Interviewer: What is the target, and where does the binder sit?

Designer: It is a DUF1896 domain-containing protein from Flavobacterium. The binder, a nanobody, sits on a mostly helical surface where hydrophobic side chains lie among acidic ones. Every structure and outcome here is a computed prediction, with no binding measurements behind it.

Interviewer: The target sequence is: MEDLLKEKLWFYIIHNNPDLMFTLQEEYDVLGYLNEKVGSVKSLLEDMLSEDTPQYIIEEICLNILTEDLKPSRFIYLRSLLSEEFEKTYAAFQESGILTYEVINLIESCQPIFEAIGFTKENEEDPTLRNALIGQIADYLS

The starting nanobody is: DVQLQASGGGSVQAGGSLRLSCVASQNLGSFHALGWYRQVPGSQRERVALIARENIVYAGSVEGRFTISRDNAKNSIYLQMNNLKPEDSAVYYCRAFSRRSYWGQGTQVTVSS

The two are predicted to dock like this:
Amino acid sequence: MEDLLKEKLWFYIIHNNPDLMFTLQEEYDVLGYLNEKVGSVKSLLEDMLSEDTPQYIIEEICLNILTEDLKPSRFIYLRSLLSEEFEKTYAAFQESGILTYEVINLIESCQPIFEAIGFTKENEEDPTLRNALIGQIADYLS
Amino acid sequence: DVQLQASGGGSVQAGGSLRLSCVASQNLGSFHALGWYRQVPGSQRERVALIARENIVYAGSVEGRFTISRDNAKNSIYLQMNNLKPEDSAVYYCRAFSRRSYWGQGTQVTVSS
Repeated sequence: MEDLLKEKLWFYIIHNNPDLMFTLQEEYDVLGYLNEKVGSVKSLLEDMLSEDTPQYIIEEICLNILTEDLKPSRFIYLRSLLSEEFEKTYAAFQESGILTYEVINLIESCQPIFEAIGFTKENEEDPTLRNALIGQIADYLS
Repeated sequence: DVQLQASGGGSVQAGGSLRLSCVASQNLGSFHALGWYRQVPGSQRERVALIARENIVYAGSVEGRFTISRDNAKNSIYLQMNNLKPEDSAVYYCRAFSRRSYWGQGTQVTVSS
């Protein structure tokens, strides 16, 4: 069960937080990170198994816990914003194979805005945040 | 810290009904799952009902008779218990899951024949 959770957590990171994926790979810490995270839910996992909780429910609960600090994703948000508001640039980045790297660069460029306004589940739909980020992306691209 | 306050226990005759309530000190949306468990003295706690997002599971012994539900506006989860049997007599606990799980204090249910 623990190995399955590590695989699913890594799959989640690759697709939702590739900035974290690259950091962990560059620091040679992928396995250490996964072991520590899944280890933090080991006691709860074992309790649910002893309580005859269905495996798919255990997986859902544990993965939600393991990914909580990875949400909301700045990468997913900025990629969607780029695709919605900068369609030609988005298509060009996809065609040239640099989209992921350019969105990671946007995370760094937008960091002061994310820190000043906040980026939480509660304000994910805030138009002030969205408009500020659009302005910063326009600056980045100019 | 998370606090869960269970209530609604009591004594009923077999065939009767009870509704258990559990009020959380935090928004229910902050939890990944919510459930009801029960314990008979000398035994381990057993899962009665569990909501994990859209998935609901019941113990086989209560399926069709018990219904778990939630009211996010009241930060409350409920267990509607119908057609109660003497073997349903136990202390009932609510449980919430976030980075770890949290237990309410129990509420006693006693079903007499």

Numbering runs sequentially along each chain, without an antibody scheme. The first step is L50->R in CDR2, where the leucine grazes target T53, I57 and I61. Could it give the binder a tighter hold?

Designer: No, a far looser hold is predicted, with no reliable pose. A long, charged side chain probably fits poorly beside those isoleucines.

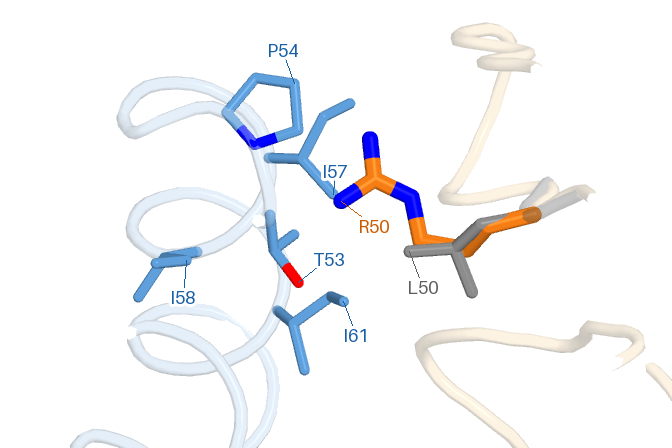
L50->R laid onto the earlier pose, with the old side chain gray, the new one orange and target residues, including T53, I57 and I61, blue. The close-ups each come from a single predicted structure, whose polar contacts are dashed; only those that persist from model to model count as bonds in the text.

Interviewer: Binder A52, in CDR2, rests against target I57. What does A52->K do to affinity?

Designer: It sharply reduces predicted affinity, and the binder's placement becomes uncertain. There may be too little room for lysine.

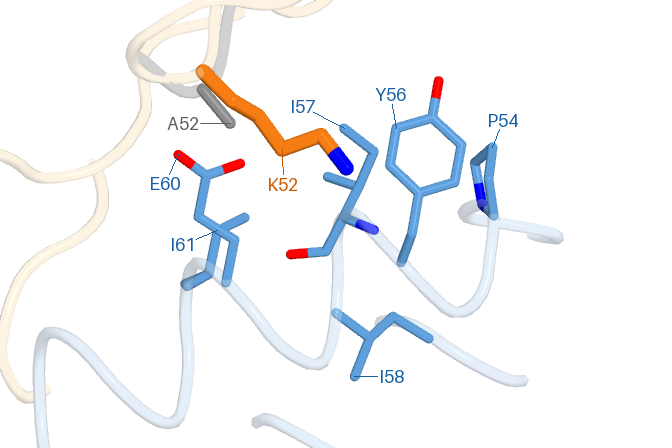
A52->K laid onto the earlier pose, near target I57, E60 and I61.

Interviewer: In CDR3, S98 just brushes target I65. Could S98->H weaken the interaction?

Designer: Unlikely; it is predicted to stay similar. Histidine only skims target I65 and E68, apparently adding little, so the starting design remains the incumbent.

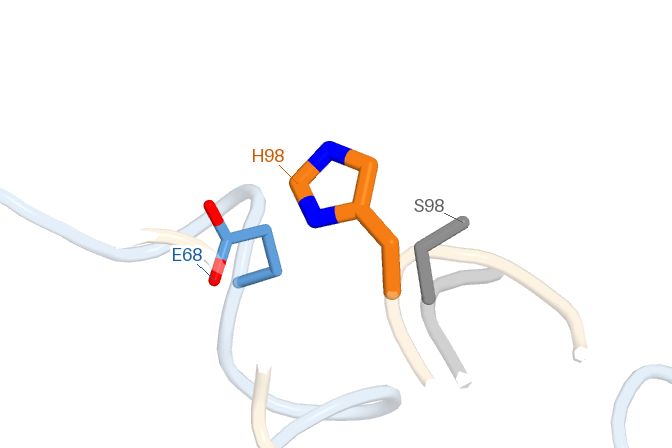
S98->H beside target E68.

Interviewer: Binder N55 lies against target Y56 and I57 and hydrogen-bonds to E60. R95 forms a salt bridge with target E51, while S98 and S101 graze target I65 and L44 respectively. Could N55->M/R95->W/S98->V/S101->L tighten the hold?

Designer: No, the modelled hold is much looser, and no dependable pose emerges. Removing the side chains that pair with those glutamates is a plausible cause, though no substitution is tested alone.

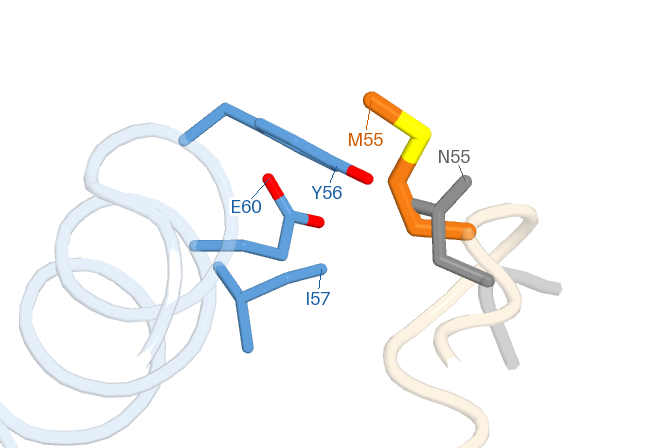
N55->M with target Y56, I57 and E60.

Interviewer: In CDR1, H32 contacts target N64 and I65 and hydrogen-bonds to E68, while A33 meets target I61. A52 touches target I57, and F97 covers target L44, M48 and I61. What does H32->Y/A33->V/A52->S/F97->Y do to affinity?

Designer: It reduces it in the prediction, leaving the pose in doubt. Each side chain grows, so together they may crowd the interface.

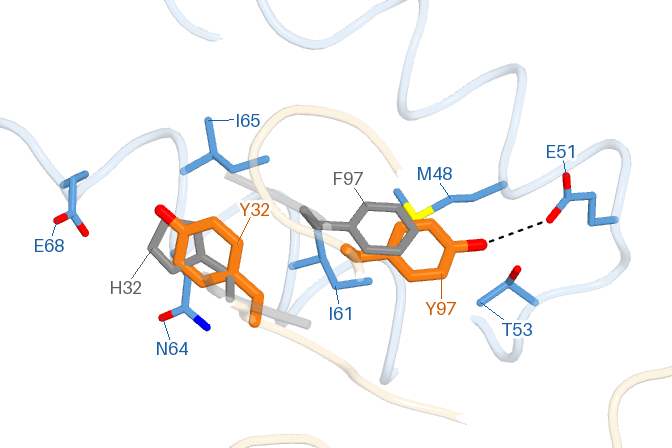
H32->Y/F97->Y with target M48, I61, N64, I65 and E68.

Interviewer: Could F97->L alone, removing that ring from target L44, M48 and I61, weaken the interaction?

Designer: Unlikely; the computed strength is similar. Leucine keeps the packing against L44, while binder R53 loses its salt bridge to target E60. The ring seems dispensable, but the incumbent stays.

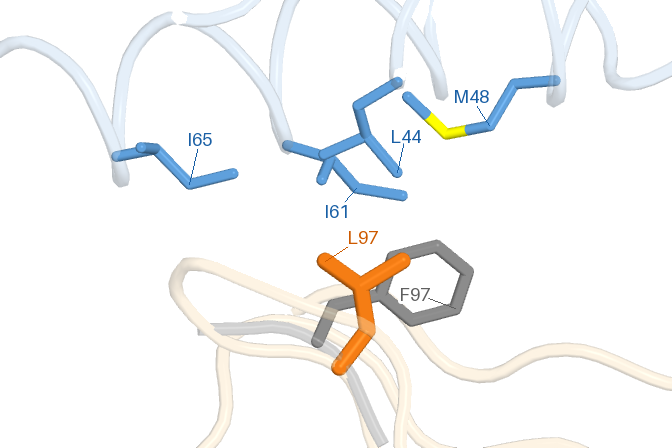
F97->L among target L44, M48, I61 and I65.

Interviewer: Could A52->R, replacing the alanine against target I57, give a tighter hold?

Designer: No, a looser one is expected. The binder adopts a different pose, with arginine against target M48 and I61 and salt-bridged to E51. As with lysine, the original arrangement probably cannot accommodate such a long side chain.

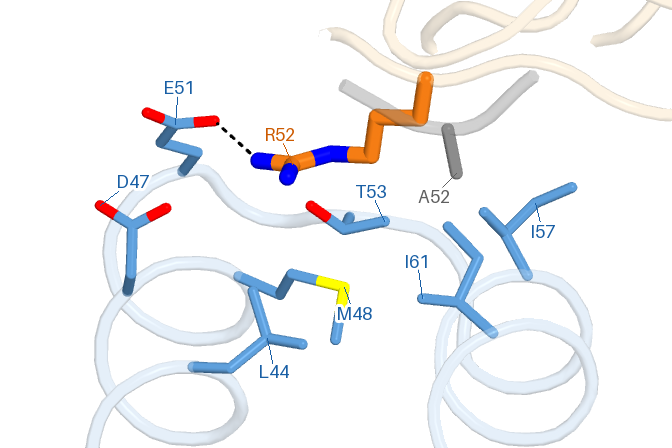
A52->R with the old binder laid onto the new pose, near target M48, E51 and I61.

Interviewer: Binder R95 pairs with target E51, and S98 brushes target I65. What does R95->K/S98->G do to affinity?

Designer: Predicted affinity falls. Lysine keeps the salt bridge, and glycine skims target L44 and I65. Elsewhere, CDR2 gains backbone hydrogen bonds to target E60, but binder R53 loses its salt bridge there and A52 its packing on target I57. Either the shorter lysine or a more flexible loop might shift the fit.

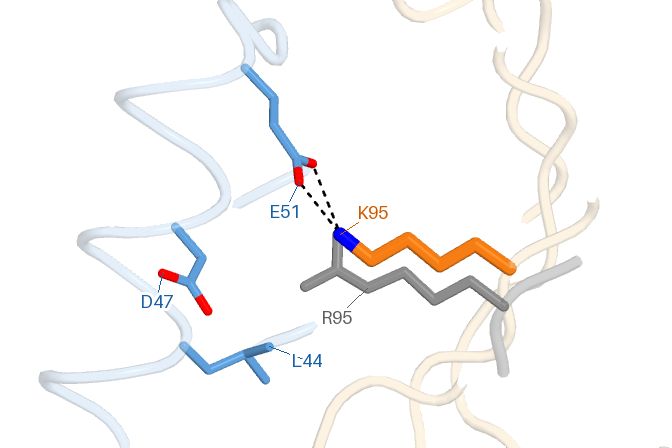
R95->K with target L44, D47 and E51.

Interviewer: Take H32->K/R53->E/S98->A/R99->Y. H32 meets target N64, I65 and E68. R53 bonds with target E60 and N64 but lies near the target's positive K71. S98 and R99 graze target I65, and R99 also E68. Could this weaken the interaction?

Designer: Unlikely; it is predicted to strengthen it, and this becomes the incumbent. K32 forms a salt bridge with target E68, although the target's K121 is close. E53 hydrogen-bonds to target N64 and, through its backbone, E60. A98 makes only light contact, while Y99 settles against target S40, V41 and I65. Better charge matching and the added packing may both help, but their shares cannot be separated.

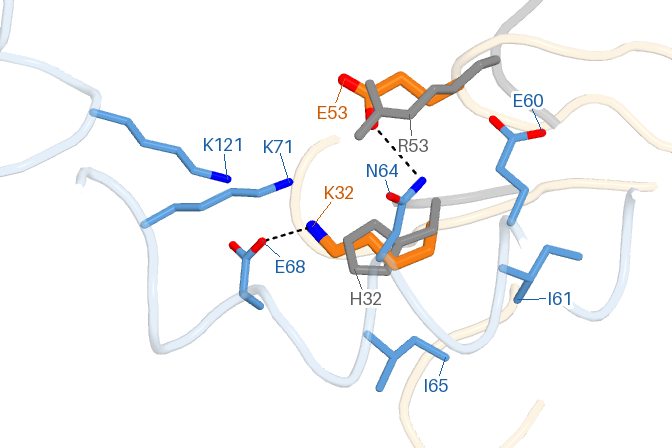
H32->K/R53->E with target E60, N64, E68, K71 and K121.

Interviewer: Now L50 rests on target I57, N55 engages target Y56 and E60, F97 covers target L44 and M48, and A98 skims target L44 and I65. Could L50->F/N55->Y/F97->Y/A98->D tighten the hold?

Designer: No, the predicted hold is far looser, without a trustworthy pose. Bulky rings in CDR2, or new polar groups beside hydrophobic residues, could be responsible.

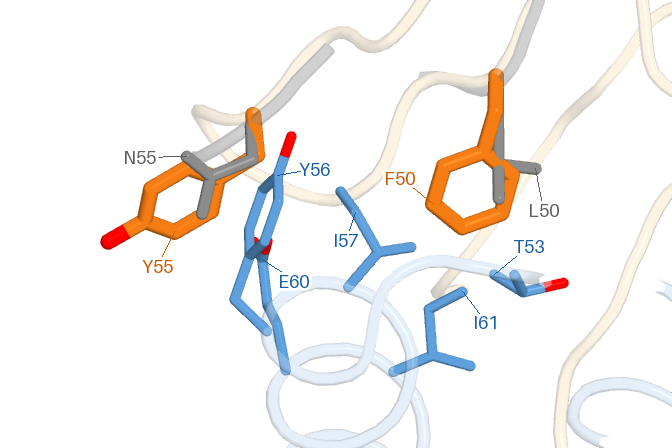
N55->Y/L50->F laid onto the earlier pose, near target Y56, I57, E60 and I61.

Interviewer: Binder E53 hydrogen-bonds to target N64 and, by its backbone, E60. What does E53->N do to affinity?

Designer: It lowers the modelled affinity. Asparagine contacts and hydrogen-bonds to E60, but the N64 bond goes, as do the backbone bonds from binder E54 and N55 to E60. The loop probably sits less well, so glutamate stays.

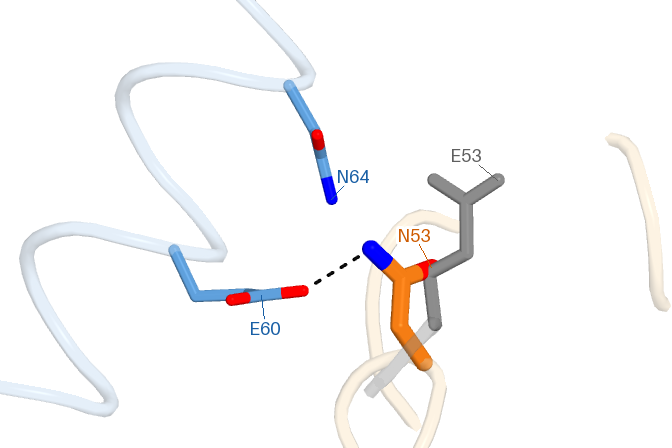
E53->N with target E60 and N64.

Interviewer: Binder A33 presses against target I61. Could A33->G weaken the interaction?

Designer: Unlikely; a stronger interaction is predicted, and the substitution is carried forward. Glycine itself hardly reaches I61, but binder K32, L50 and A52 now all pack against it. Removing a methyl group seems to let the neighbours close in.

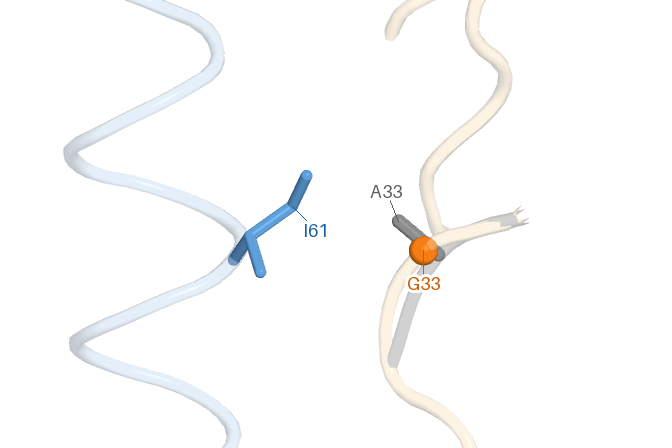
A33->G beside target I61.

Interviewer: S30, in CDR1, has no consistent contact with the target. Could S30->R give a tighter hold?

Designer: No, the computed hold is looser. Arginine finds no steady partner either. Binder Y37 and R47 gain contacts with target E51, while K32 loses its packing on target I61 and L50 on target I57. The contacts don't explain how the substitution causes this.

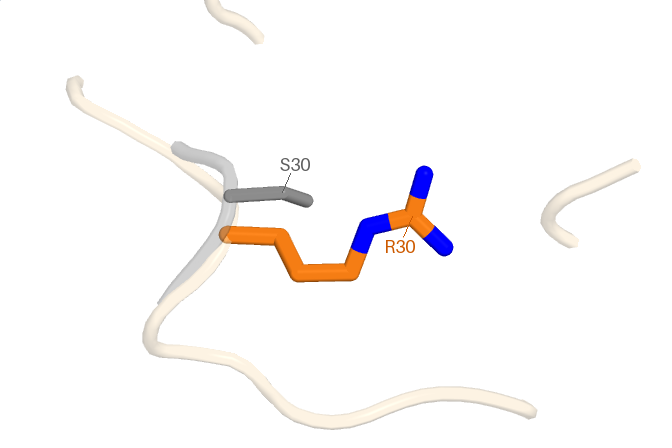
S30->R, with no target residue close enough to be drawn.

Interviewer: In CDR2, E54 bonds through its backbone to target E60, and I56 brushes target Y56. What does E54->I/I56->V do to affinity?

Designer: It raises predicted affinity, giving a new incumbent. I54 keeps the backbone bond, V56 grazes target Y56 and I57, and framework R47 gains a hydrogen bond to target T53. Shedding a negative charge near an acidic surface may help, though neither substitution is isolated.

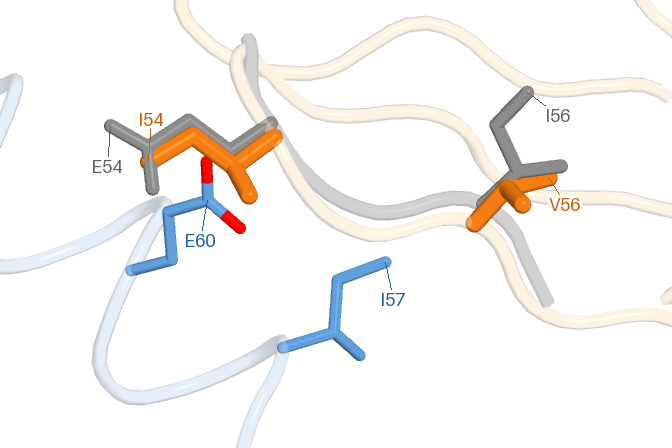
E54->I/I56->V with target I57 and E60.

Interviewer: Binder K32 lies along target N64 and I65 and salt-bridges to E68, while L50 sits on target I57 and I61. Could K32->A/L50->M weaken the interaction?

Designer: Yes, it is expected to. Alanine touches target I61 and I65 but cannot form the salt bridge. Methionine meets target T53 and I57, and binder R47 loses hydrogen bonds to target E51 and T53. Both the lost charge pair and the altered packing could matter.

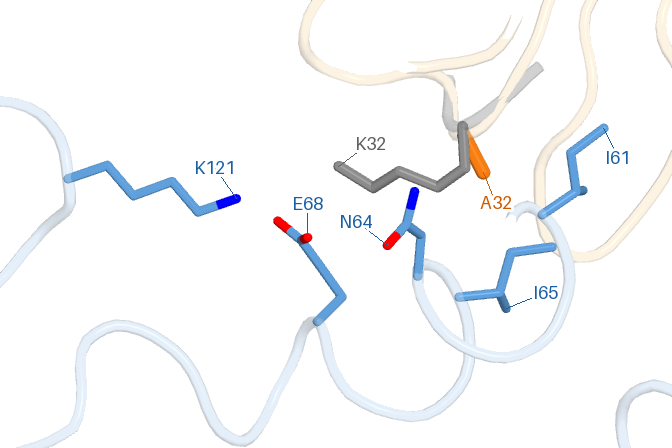
K32->A with target I61, N64, I65 and E68.

Interviewer: F97 covers target L44, M48 and I61, and Y99 covers target S40, V41 and I65. Could F97->M/Y99->D tighten the hold?

Designer: No, the modelled hold stays similar, and the incumbent stands. Methionine keeps the same partners, while aspartate only skims target S40 and L44. Binder K32 is also no longer close to target K121. The tyrosine's packing may be dispensable, or its loss may be offset.

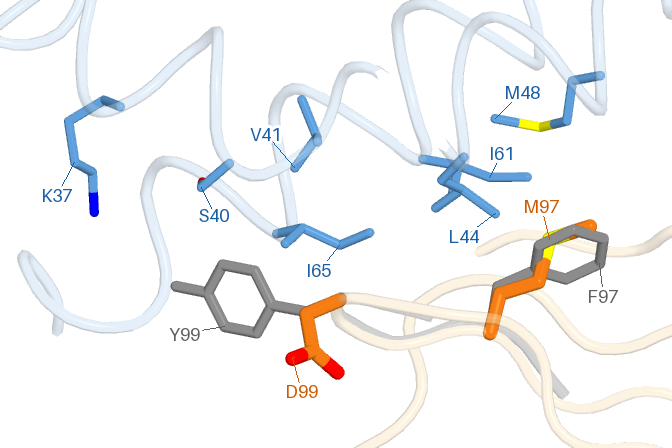
F97->M/Y99->D with target S40, V41, L44, M48, I61 and I65.

Interviewer: Binder E53 bonds to target N64 and, through its backbone, E60, whose like charge is close. S101 grazes target L44. What does E53->V/S101->G do to affinity?

Designer: The prediction is a reduction. Valine keeps the backbone bond and touches N64 without hydrogen-bonding to it, while glycine still grazes L44. Binder R95 gains a salt bridge to target D47, but A52 and N55 lose their packing on target I57. As with E53->N, the missing N64 bond may contribute.

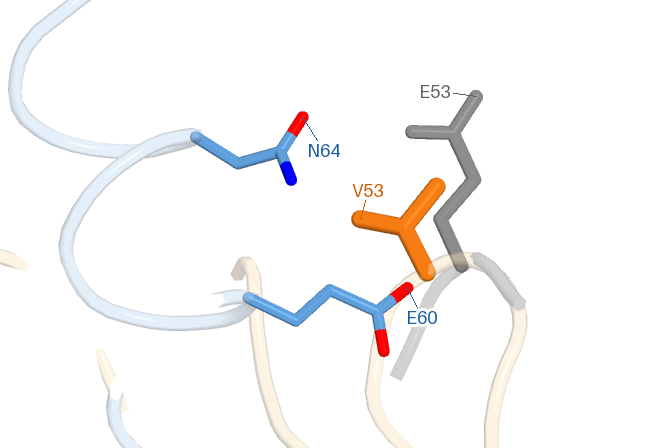
E53->V with target E60 and N64.

Interviewer: E53 and I54 make backbone bonds to target E60, and E53 also bonds to target N64. R95 pairs with target E51, and Y99 lies on target S40, V41 and I65. Could E53->N/I54->H/R95->Y/Y99->F weaken the interaction?

Designer: Yes, a large weakening is predicted, with no convincing pose. E53->N is already unfavorable alone, and removing the charge that pairs with E51 probably adds to the cost.

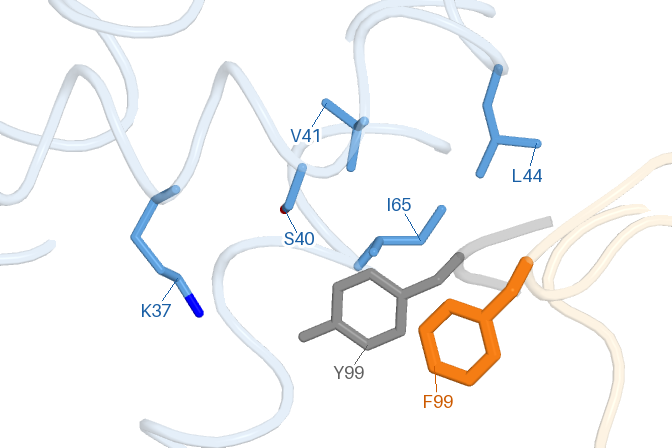
Y99->F with target S40, V41, L44 and I65.

Interviewer: Which design comes out best overall?

Designer: The incumbent carrying H32->K/A33->G/R53->E/E54->I/I56->V/S98->A/R99->Y. It is predicted to be far better than the start, with a confidently modelled interface.

Its sequence is: DVQLQASGGGSVQAGGSLRLSCVASQNLGSFKGLGWYRQVPGSQRERVALIAEINVVYAGSVEGRFTISRDNAKNSIYLQMNNLKPEDSAVYYCRAFAYRSYWGQGTQVTVSS

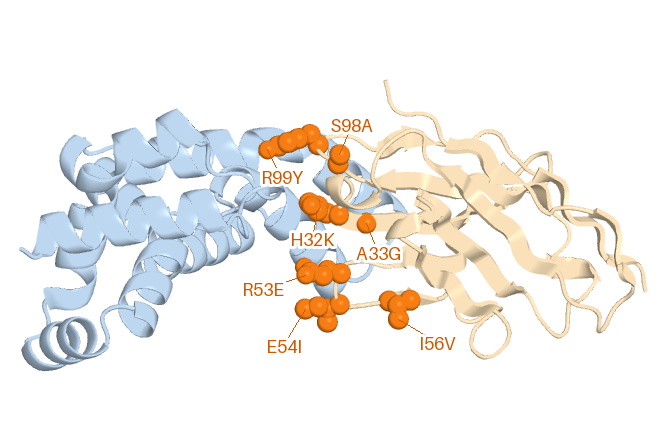
The whole final complex, with the target pale blue, the binder pale orange and side chains that differ from the start as orange spheres.

Interviewer: What does this target want from a binder?

Designer: The predictions favor a close fit over target I57 and I61, with glycine at binder position 33, leucine at 50 and alanine at 52. Position 97 suits a hydrophobic side chain facing target L44 and M48: phenylalanine, leucine and apparently methionine all serve. Tyrosine at 99 extends the packing but may be optional.

Around that core, they favor polar partners: K32 for target E68, R95 and framework Y37 for target E51, E53 for target N64, and N55 with the CDR2 backbone for target E60. Framework R47 bonds to the target from E51 to T53. Binder position 54 bonds through its backbone and needs no charge.

They disfavor long, positive side chains at 50 and 52, however acidic the surrounding surface, and replacements at 53 that give up the N64 bond. Aromatic residues at 95 and tyrosine at 97 also warrant caution, although the evidence there comes only from combined substitutions.